A binder for this site had to cover a largely oily stretch of helical surface while accommodating the charged and polar side chains scattered across it. Burying hydrocarbon is favorable, but burying a polar group without a partner carries a cost. The target was a MarR family winged helix-turn-helix transcriptional regulator from Pseudomonas. All structures and binding outcomes described here were computed, and none was measured experimentally.

The target sequence was: MAEAVVGHNLTTVEFRMLYVLANGVAVTPTQCSRSLNITMSTVSNIIGRLEDKGCIIRRRDQPDRRKITLEPSDLGLEIFELVQNKLCRLWERGLTDLGPRL

The starting design, a three-helix minibinder of 66 residues, was: SEDDRRAALVSARIVREHRAETPPGDEEAHSPVALFNHVVARLRAAGDHEMEDLFFDYRFSLARNQ

The predicted pose of the binder on its target:
């Protein structure tokens, strides 16, 4: 299936990576792999795409220079919040259609 | 799609349980983003990666129908 673009040229998997980084669930590529249940090769590809779009920043951990950490850029956070708020409001409206039928 | 329907029903059940356990005056805990984060946290705690994937995809399919 072609990946959906939800504003600012983000695919679904790119948004999910921003989600785990923005919410502090993951800070390393290995944590992203576990959190998203995808291979490290796939993580590297998504990181590259998000870097190319200016949405994330790669940093080296100062105490251990061999470690790489990831964080959203200012642009990445702005995009993430816009998309997340839209998606959550749409989803919440759908809940009203389902919930009361107990 | 069937996957979207499954995700909708599972997430609605989790939200209903959350609302029953959380004071109604706690507006932050009932915001759309807080409800979403709660559903994701519950699915992760259960180890249900398949449903987590379906839940994220479900929201994107809703946006596409706009």
């Amino acid at each position: 299936m072609a990946e959906a673009v939800v504003g600012h040229n983000l695919t679904t998997v790119e948004f999910r990576m921003l989600y785990v980084l923005a919410n502090g669930v993951a800070v390393t590529p290995t944590q992203c792999s576990r959190s998203l249940n995808i291979t490290m090769s796939t993580v590297s590809n998504i990181i590259g795409r998000l870097e190319d779009k200016g949405c994330i920043i790669r940093r080296r951990d100062q105490p251990d220079r061999r470690k790489i950490t990831l964080e959203p850029s200012d642009l990445g956070l702005e995009i993430f919040e816009l998309v997340q708020n839209k998606l959550c409001r749409l989803w919440e409206r759908g809940l009203t259609d389902l919930g009361p039928r107990l | 799609s069937e996957d979207d329907r499954r995700a909708a029903l599972v997430s609605a059940r989790i939200v209903r349980e959350h609302r029953a356990e959380t004071p109604p005056g706690d507006e932050e805990a009932h915001s759309p983003v807080a409800l979403f984060n709660h559903v994701v946290a519950r699915l992760r705690a259960a180890g249900d990666h398949e449903m987590e994937d379906l839940f994220f995809d479900y929201r994107f399919s809703l946006a596409r129908n706009q």

Each mutant was built on, and compared with, the best design so far, called the baseline.

The first mutant was A12K/R59A. Binder A12, in helix 1, grazed target L95 and L98, while R59, in helix 3, hydrogen-bonded to target Q84 and lay against L87 and W91. The modelled interaction got stronger, and both edits entered the baseline. K12 reached target P100, A59 kept the contact with L87, and binder R19 gained a salt bridge to target E92. Removing a bulky charge from an oily patch may have helped, though neither edit was tested alone.

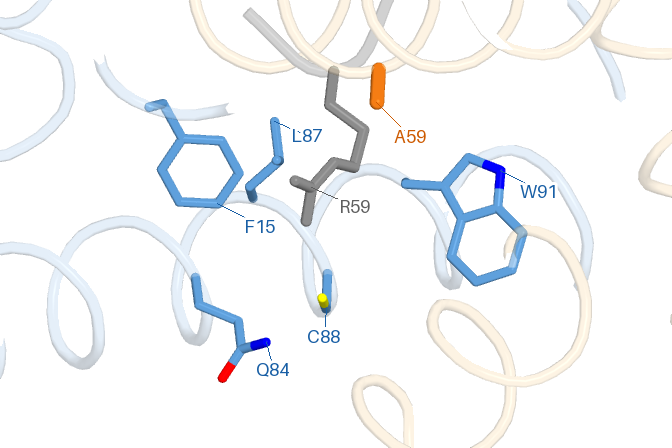
R59A is shown with target F15, Q84, L87, C88 and W91, with the old side chain gray, the new one orange and the target's residues blue. These views use one predicted model apiece and draw its polar contacts as dashes; a bond that most other predictions lack is treated as absent in the text.

In S11M/F56Y, the edits fell on a helix 1 serine that skimmed target W91 and L95 and a helix 3 phenylalanine resting on target F15 and R16. The modelled interaction became much weaker. M11 met W91 and L95 more fully and Y56 kept the same partners, but binder P32, V33 and F36 lost contact with target R89, Q84 and L87, respectively. Either enlarged side chain could have disturbed the seating of helix 2.

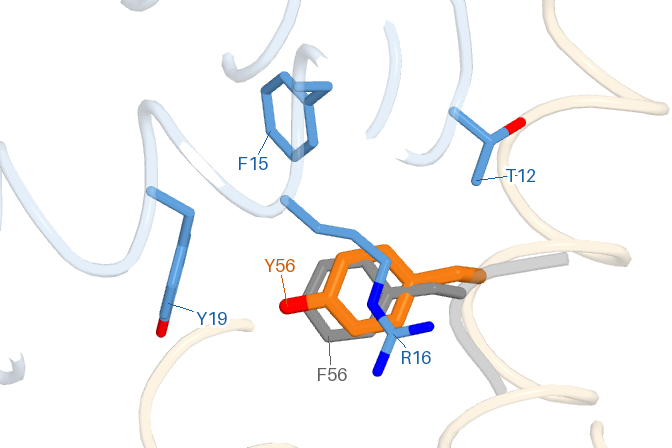
F56Y is shown with target T12, F15, R16 and Y19.

R44W/F56M replaced the same phenylalanine along with binder R44, a helix 2 residue hydrogen-bonded to target S35. This pair weakened the modelled interaction. W44 lay against target V25 and S35 without the hydrogen bond, M56 traded target F15 for Y19, and binder E52 lost its salt bridge to target R16. A flexible methionine may have been a poor substitute for a flat ring, although the tryptophan could also have contributed.

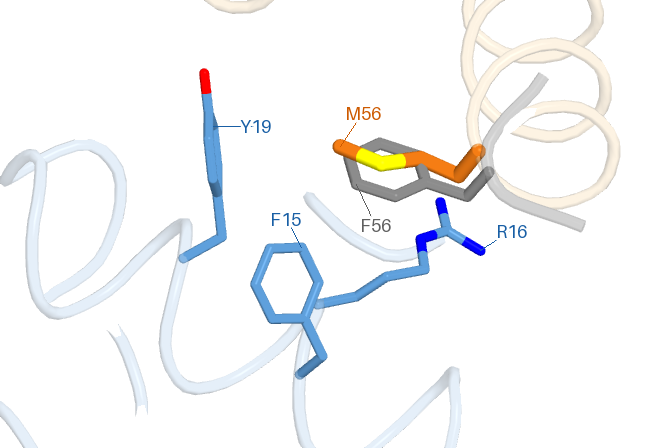
F56M is shown with target F15, R16 and Y19.

A8V/S11L enlarged two residues of helix 1, where A8 brushed target L95 and S11 brushed W91 and L95. A much weaker modelled interaction resulted. V8 reached target L98, but L11 found no lasting partner, and binder P32, V33 and A59 lost contacts. The added bulk may have pushed the helices out of their close fit.

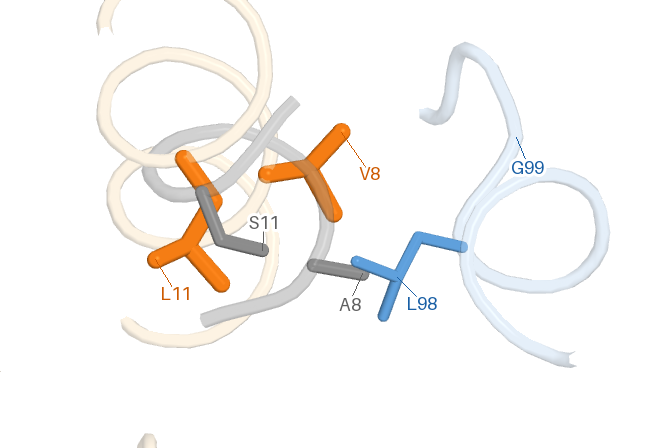
A8V/S11L is shown with target L98 and G99, with the old binder laid onto the new pose.

K12A/Y58F restored the alanine at position 12, where lysine touched target P100, and removed the hydroxyl from Y58, a helix 3 neighbor of target W91. The modelled interaction got weaker. The binder shifted, with F58 now against target L87, L90 and L98, A12 only near W91, and the salt bridge from binder R19 to target E92 gone. Lysine, tyrosine or both probably helped to hold the earlier pose.

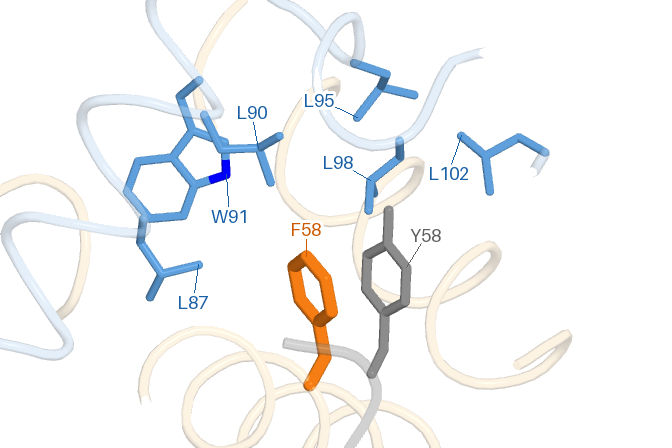
Y58F is shown with target L87, L90, W91, L95, L98 and L102.

In A8Y/V40I, the alanine at the edge of target L95 became aromatic, and V40, which sat on target Y19 from helix 2, gained a carbon. The modelled interaction was weaker than the baseline's. Y8 spread over target L95, G99 and P100, and I40 stayed on Y19. The contacts did not explain the decline, a reminder that touching more of a target need not improve a design.

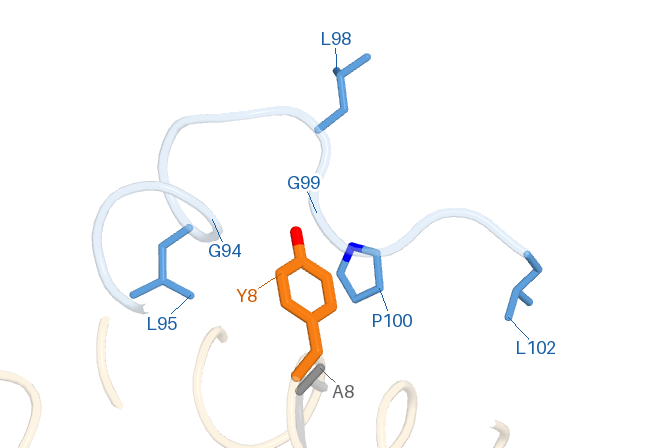
A8Y is shown with target G94, L95, L98, G99, P100 and L102.

E27L/N37D changed a loop glutamate with no persistent target contact and a helix 2 asparagine that touched and hydrogen-bonded to target Y19. The modelled interaction strengthened, and both edits were carried forward. L27 stayed clear of the target, and D37 kept the hydrogen bond. A carboxylate can be a better acceptor than an amide for a tyrosine hydroxyl, which offered a plausible reason, but an indirect effect of the loop edit could not be excluded.

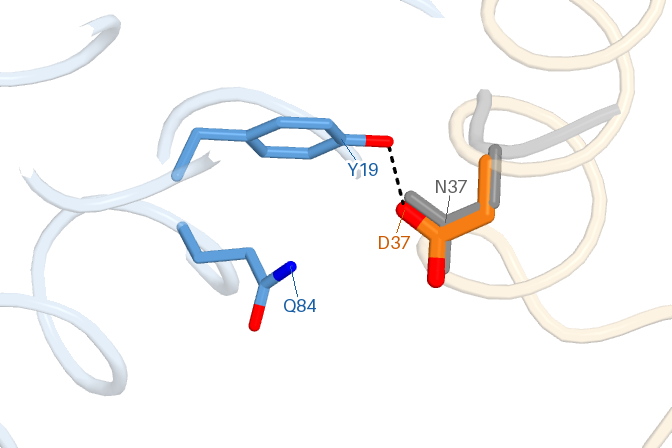
N37D is shown with target Y19 and Q84.

F36L/A59G trimmed two side chains. Binder F36, in helix 2, lay among target Y19, L87, C88 and W91, and A59 by now touched both L87 and W91. The modelled interaction weakened sharply. L36 retained only Y19 and C88, and G59 scarcely reached L87. Together the edits probably left a hollow over L87 and W91, and glycine may also have loosened helix 3.

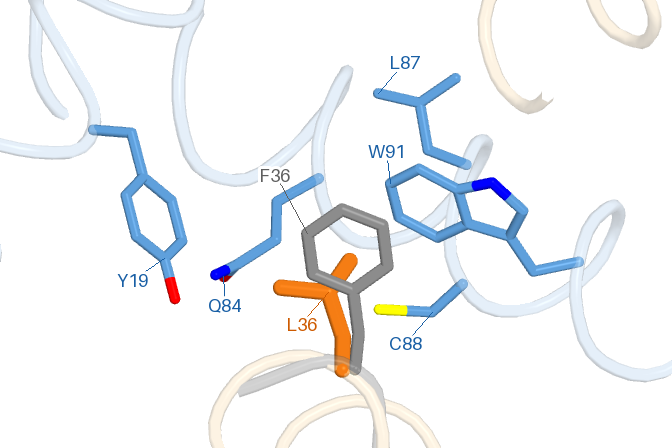
F36L is shown with target Y19, Q84, L87, C88 and W91.

R44A/D53L removed two polar links, the hydrogen bond from binder R44 to target S35 and the salt bridge from D53, in helix 3, to target R16. The modelled interaction was essentially unchanged, and the baseline stood. A44 lost touch with the target and L53 only grazed R16, while binder S11 and Y58 gained contact with target L95. The polar links may have been worth little in competition with water, or the gains may have offset their loss.

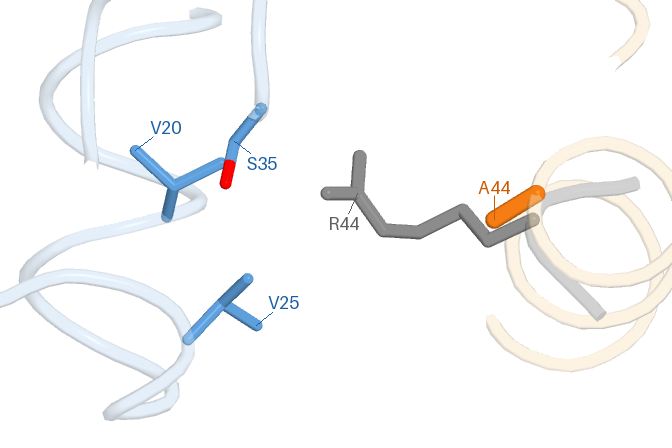
R44A is shown with target V20, V25 and S35.

P32L/V40M altered helix 2, where P32 fitted against target C88, R89 and E92, and V40 against Y19. The modelled interaction came out far weaker. M40 still met Y19, but L32 lost R89, binder V33 and L35 lost contacts, and the salt bridge to target E92 disappeared. Losses clustered near position 32 suggested that the compact proline suited this close approach, although the methionine was not ruled out.

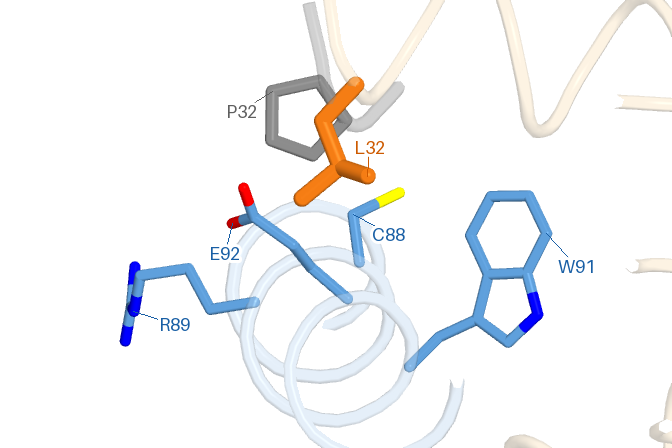
P32L is shown with target C88, R89, W91 and E92.

The single edit E52L replaced a helix 3 glutamate that formed a salt bridge with target R16. The modelled interaction grew stronger, and the leucine joined the baseline. L52 made only glancing contact with R16, while binder S11 settled against target L95, L62 reached target G94, and F56 left target Y19. Binder D53 still paired with R16, so the glutamate may have been redundant, and leucine's preference for helices may have helped the fit.

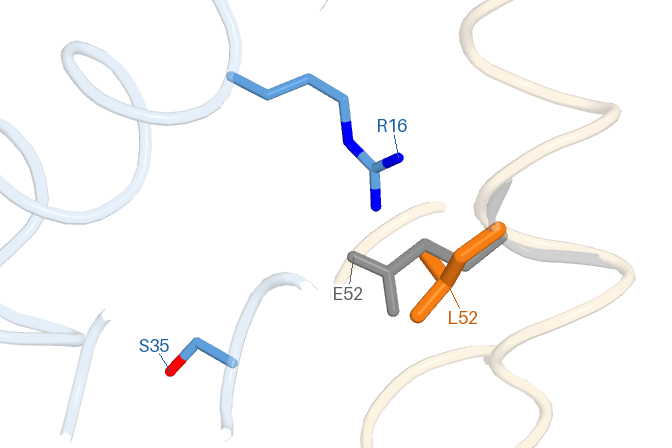
E52L is shown with target R16 and S35.

F56K put a lysine in place of the binder ring that covered target F15 and R16. The modelled interaction got far weaker. The mutant could not be placed reliably on the target, so its contacts were unknown. Losing a hydrophobic ring and bringing a positive charge toward R16 were likely causes, and the earlier tyrosine and methionine results were also consistent with a preference for phenylalanine.

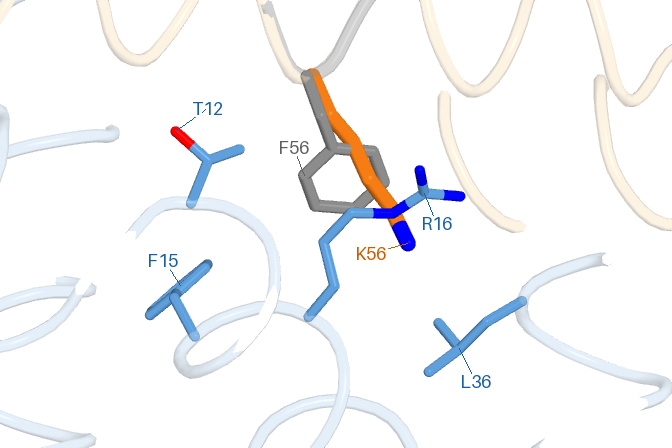
F56K is shown with target T12, F15, R16 and L36, with the mutant laid onto the earlier design's pose.

S11I changed only the binder serine, which now rested against target W91 and L95. The modelled interaction was much weaker. I11 touched the same residues, yet binder P32, V33 and A59 lost their contacts with target R89, Q84 and L87, respectively. The mutants carrying methionine or leucine here had lost the same P32 and V33 contacts, suggesting that a large residue at position 11 wedged the partners apart.

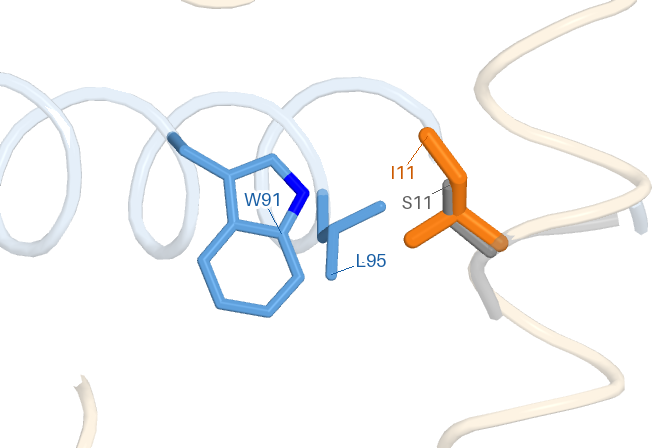
S11I is shown with target W91 and L95.

R42M exchanged a helix 2 arginine that had no regular partner on the target. The modelled interaction stayed about the same, and the edit was not kept. M42 was likewise out of contact, and binder L62 slipped from target G94. The position probably lay too far from the interface to matter much.

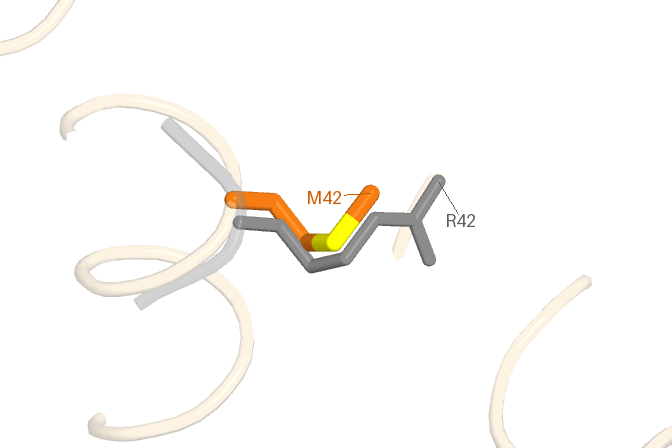
R42M is shown with no target residue close enough to be drawn.

F60K replaced a helix 3 phenylalanine nestled among target A2, T12, F15 and L87. This greatly weakened the modelled interaction. K60 stayed by T12 and hydrogen-bonded to the backbone of target L10, and binder D57 bonded to T12, but position 60 no longer touched A2, F15 or L87. The new hydrogen bonds apparently could not repay the loss of hydrophobic burial.

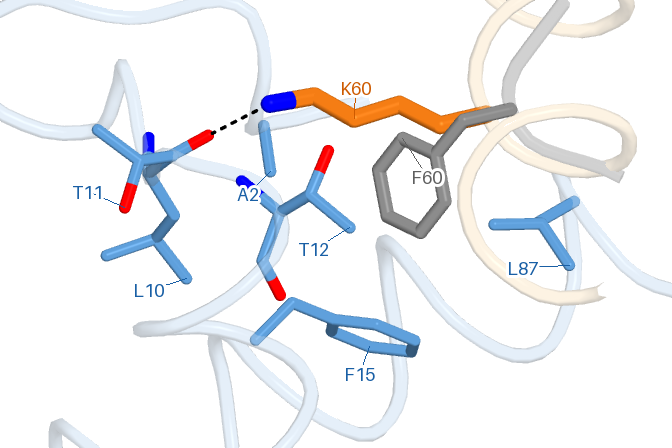
F60K is shown with target A2, L10, T11, T12, F15 and L87.

F36R/Q66N changed the binder ring lying among target Y19, L87, C88 and W91 and shortened the terminal glutamine beside target L90. The modelled interaction became far weaker. N66 still touched L90, while R36 hydrogen-bonded to target Q84 but lost L87, and binder F56 lost target F15. A charge in this oily recess was the likelier cause, though it was not tested alone.

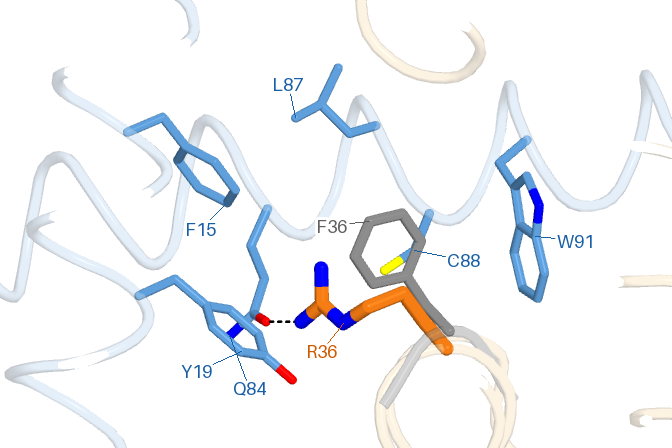
F36R is shown with target F15, Y19, Q84, L87, C88 and W91.

The best design overall carried A12K/E27L/N37D/E52L/R59A. Its modelled interaction was far stronger than that of the starting design, and its interface was predicted with confidence.

Its sequence was: SEDDRRAALVSKRIVREHRAETPPGDLEAHSPVALFDHVVARLRAAGDHEMLDLFFDYAFSLARNQ

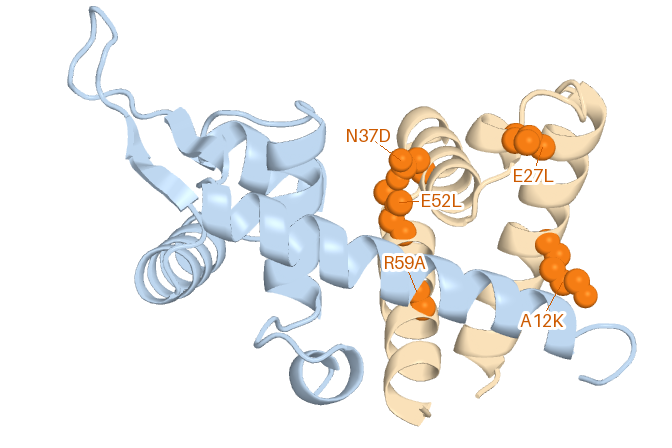
The final complex is shown with the target pale blue, the binder pale orange and the side chains that differ from the start as orange spheres.

For this target, the predictions favored hydrophobic cover over F15, Y19, L87, C88 and W91, carried by phenylalanines at binder positions 36, 56 and 60. They also favored a small residue at binder position 11, beside target W91 and L95. With less certainty, because the edits came in pairs, they favored A8, K12, P32, V40, Y58 and A59 on the binder, and D37 as a hydrogen-bond acceptor for target Y19.

Salt bridges from binder R19 to target E92 and from D53 to target R16 remained in the best design, but leucine was preferred to a second acid at position 52, and positions 42 and 44 appeared tolerant. The predictions argued against positive charges in place of the three phenylalanines, against bulk at position 11, and against shrinking the side chains that covered target L87 and W91.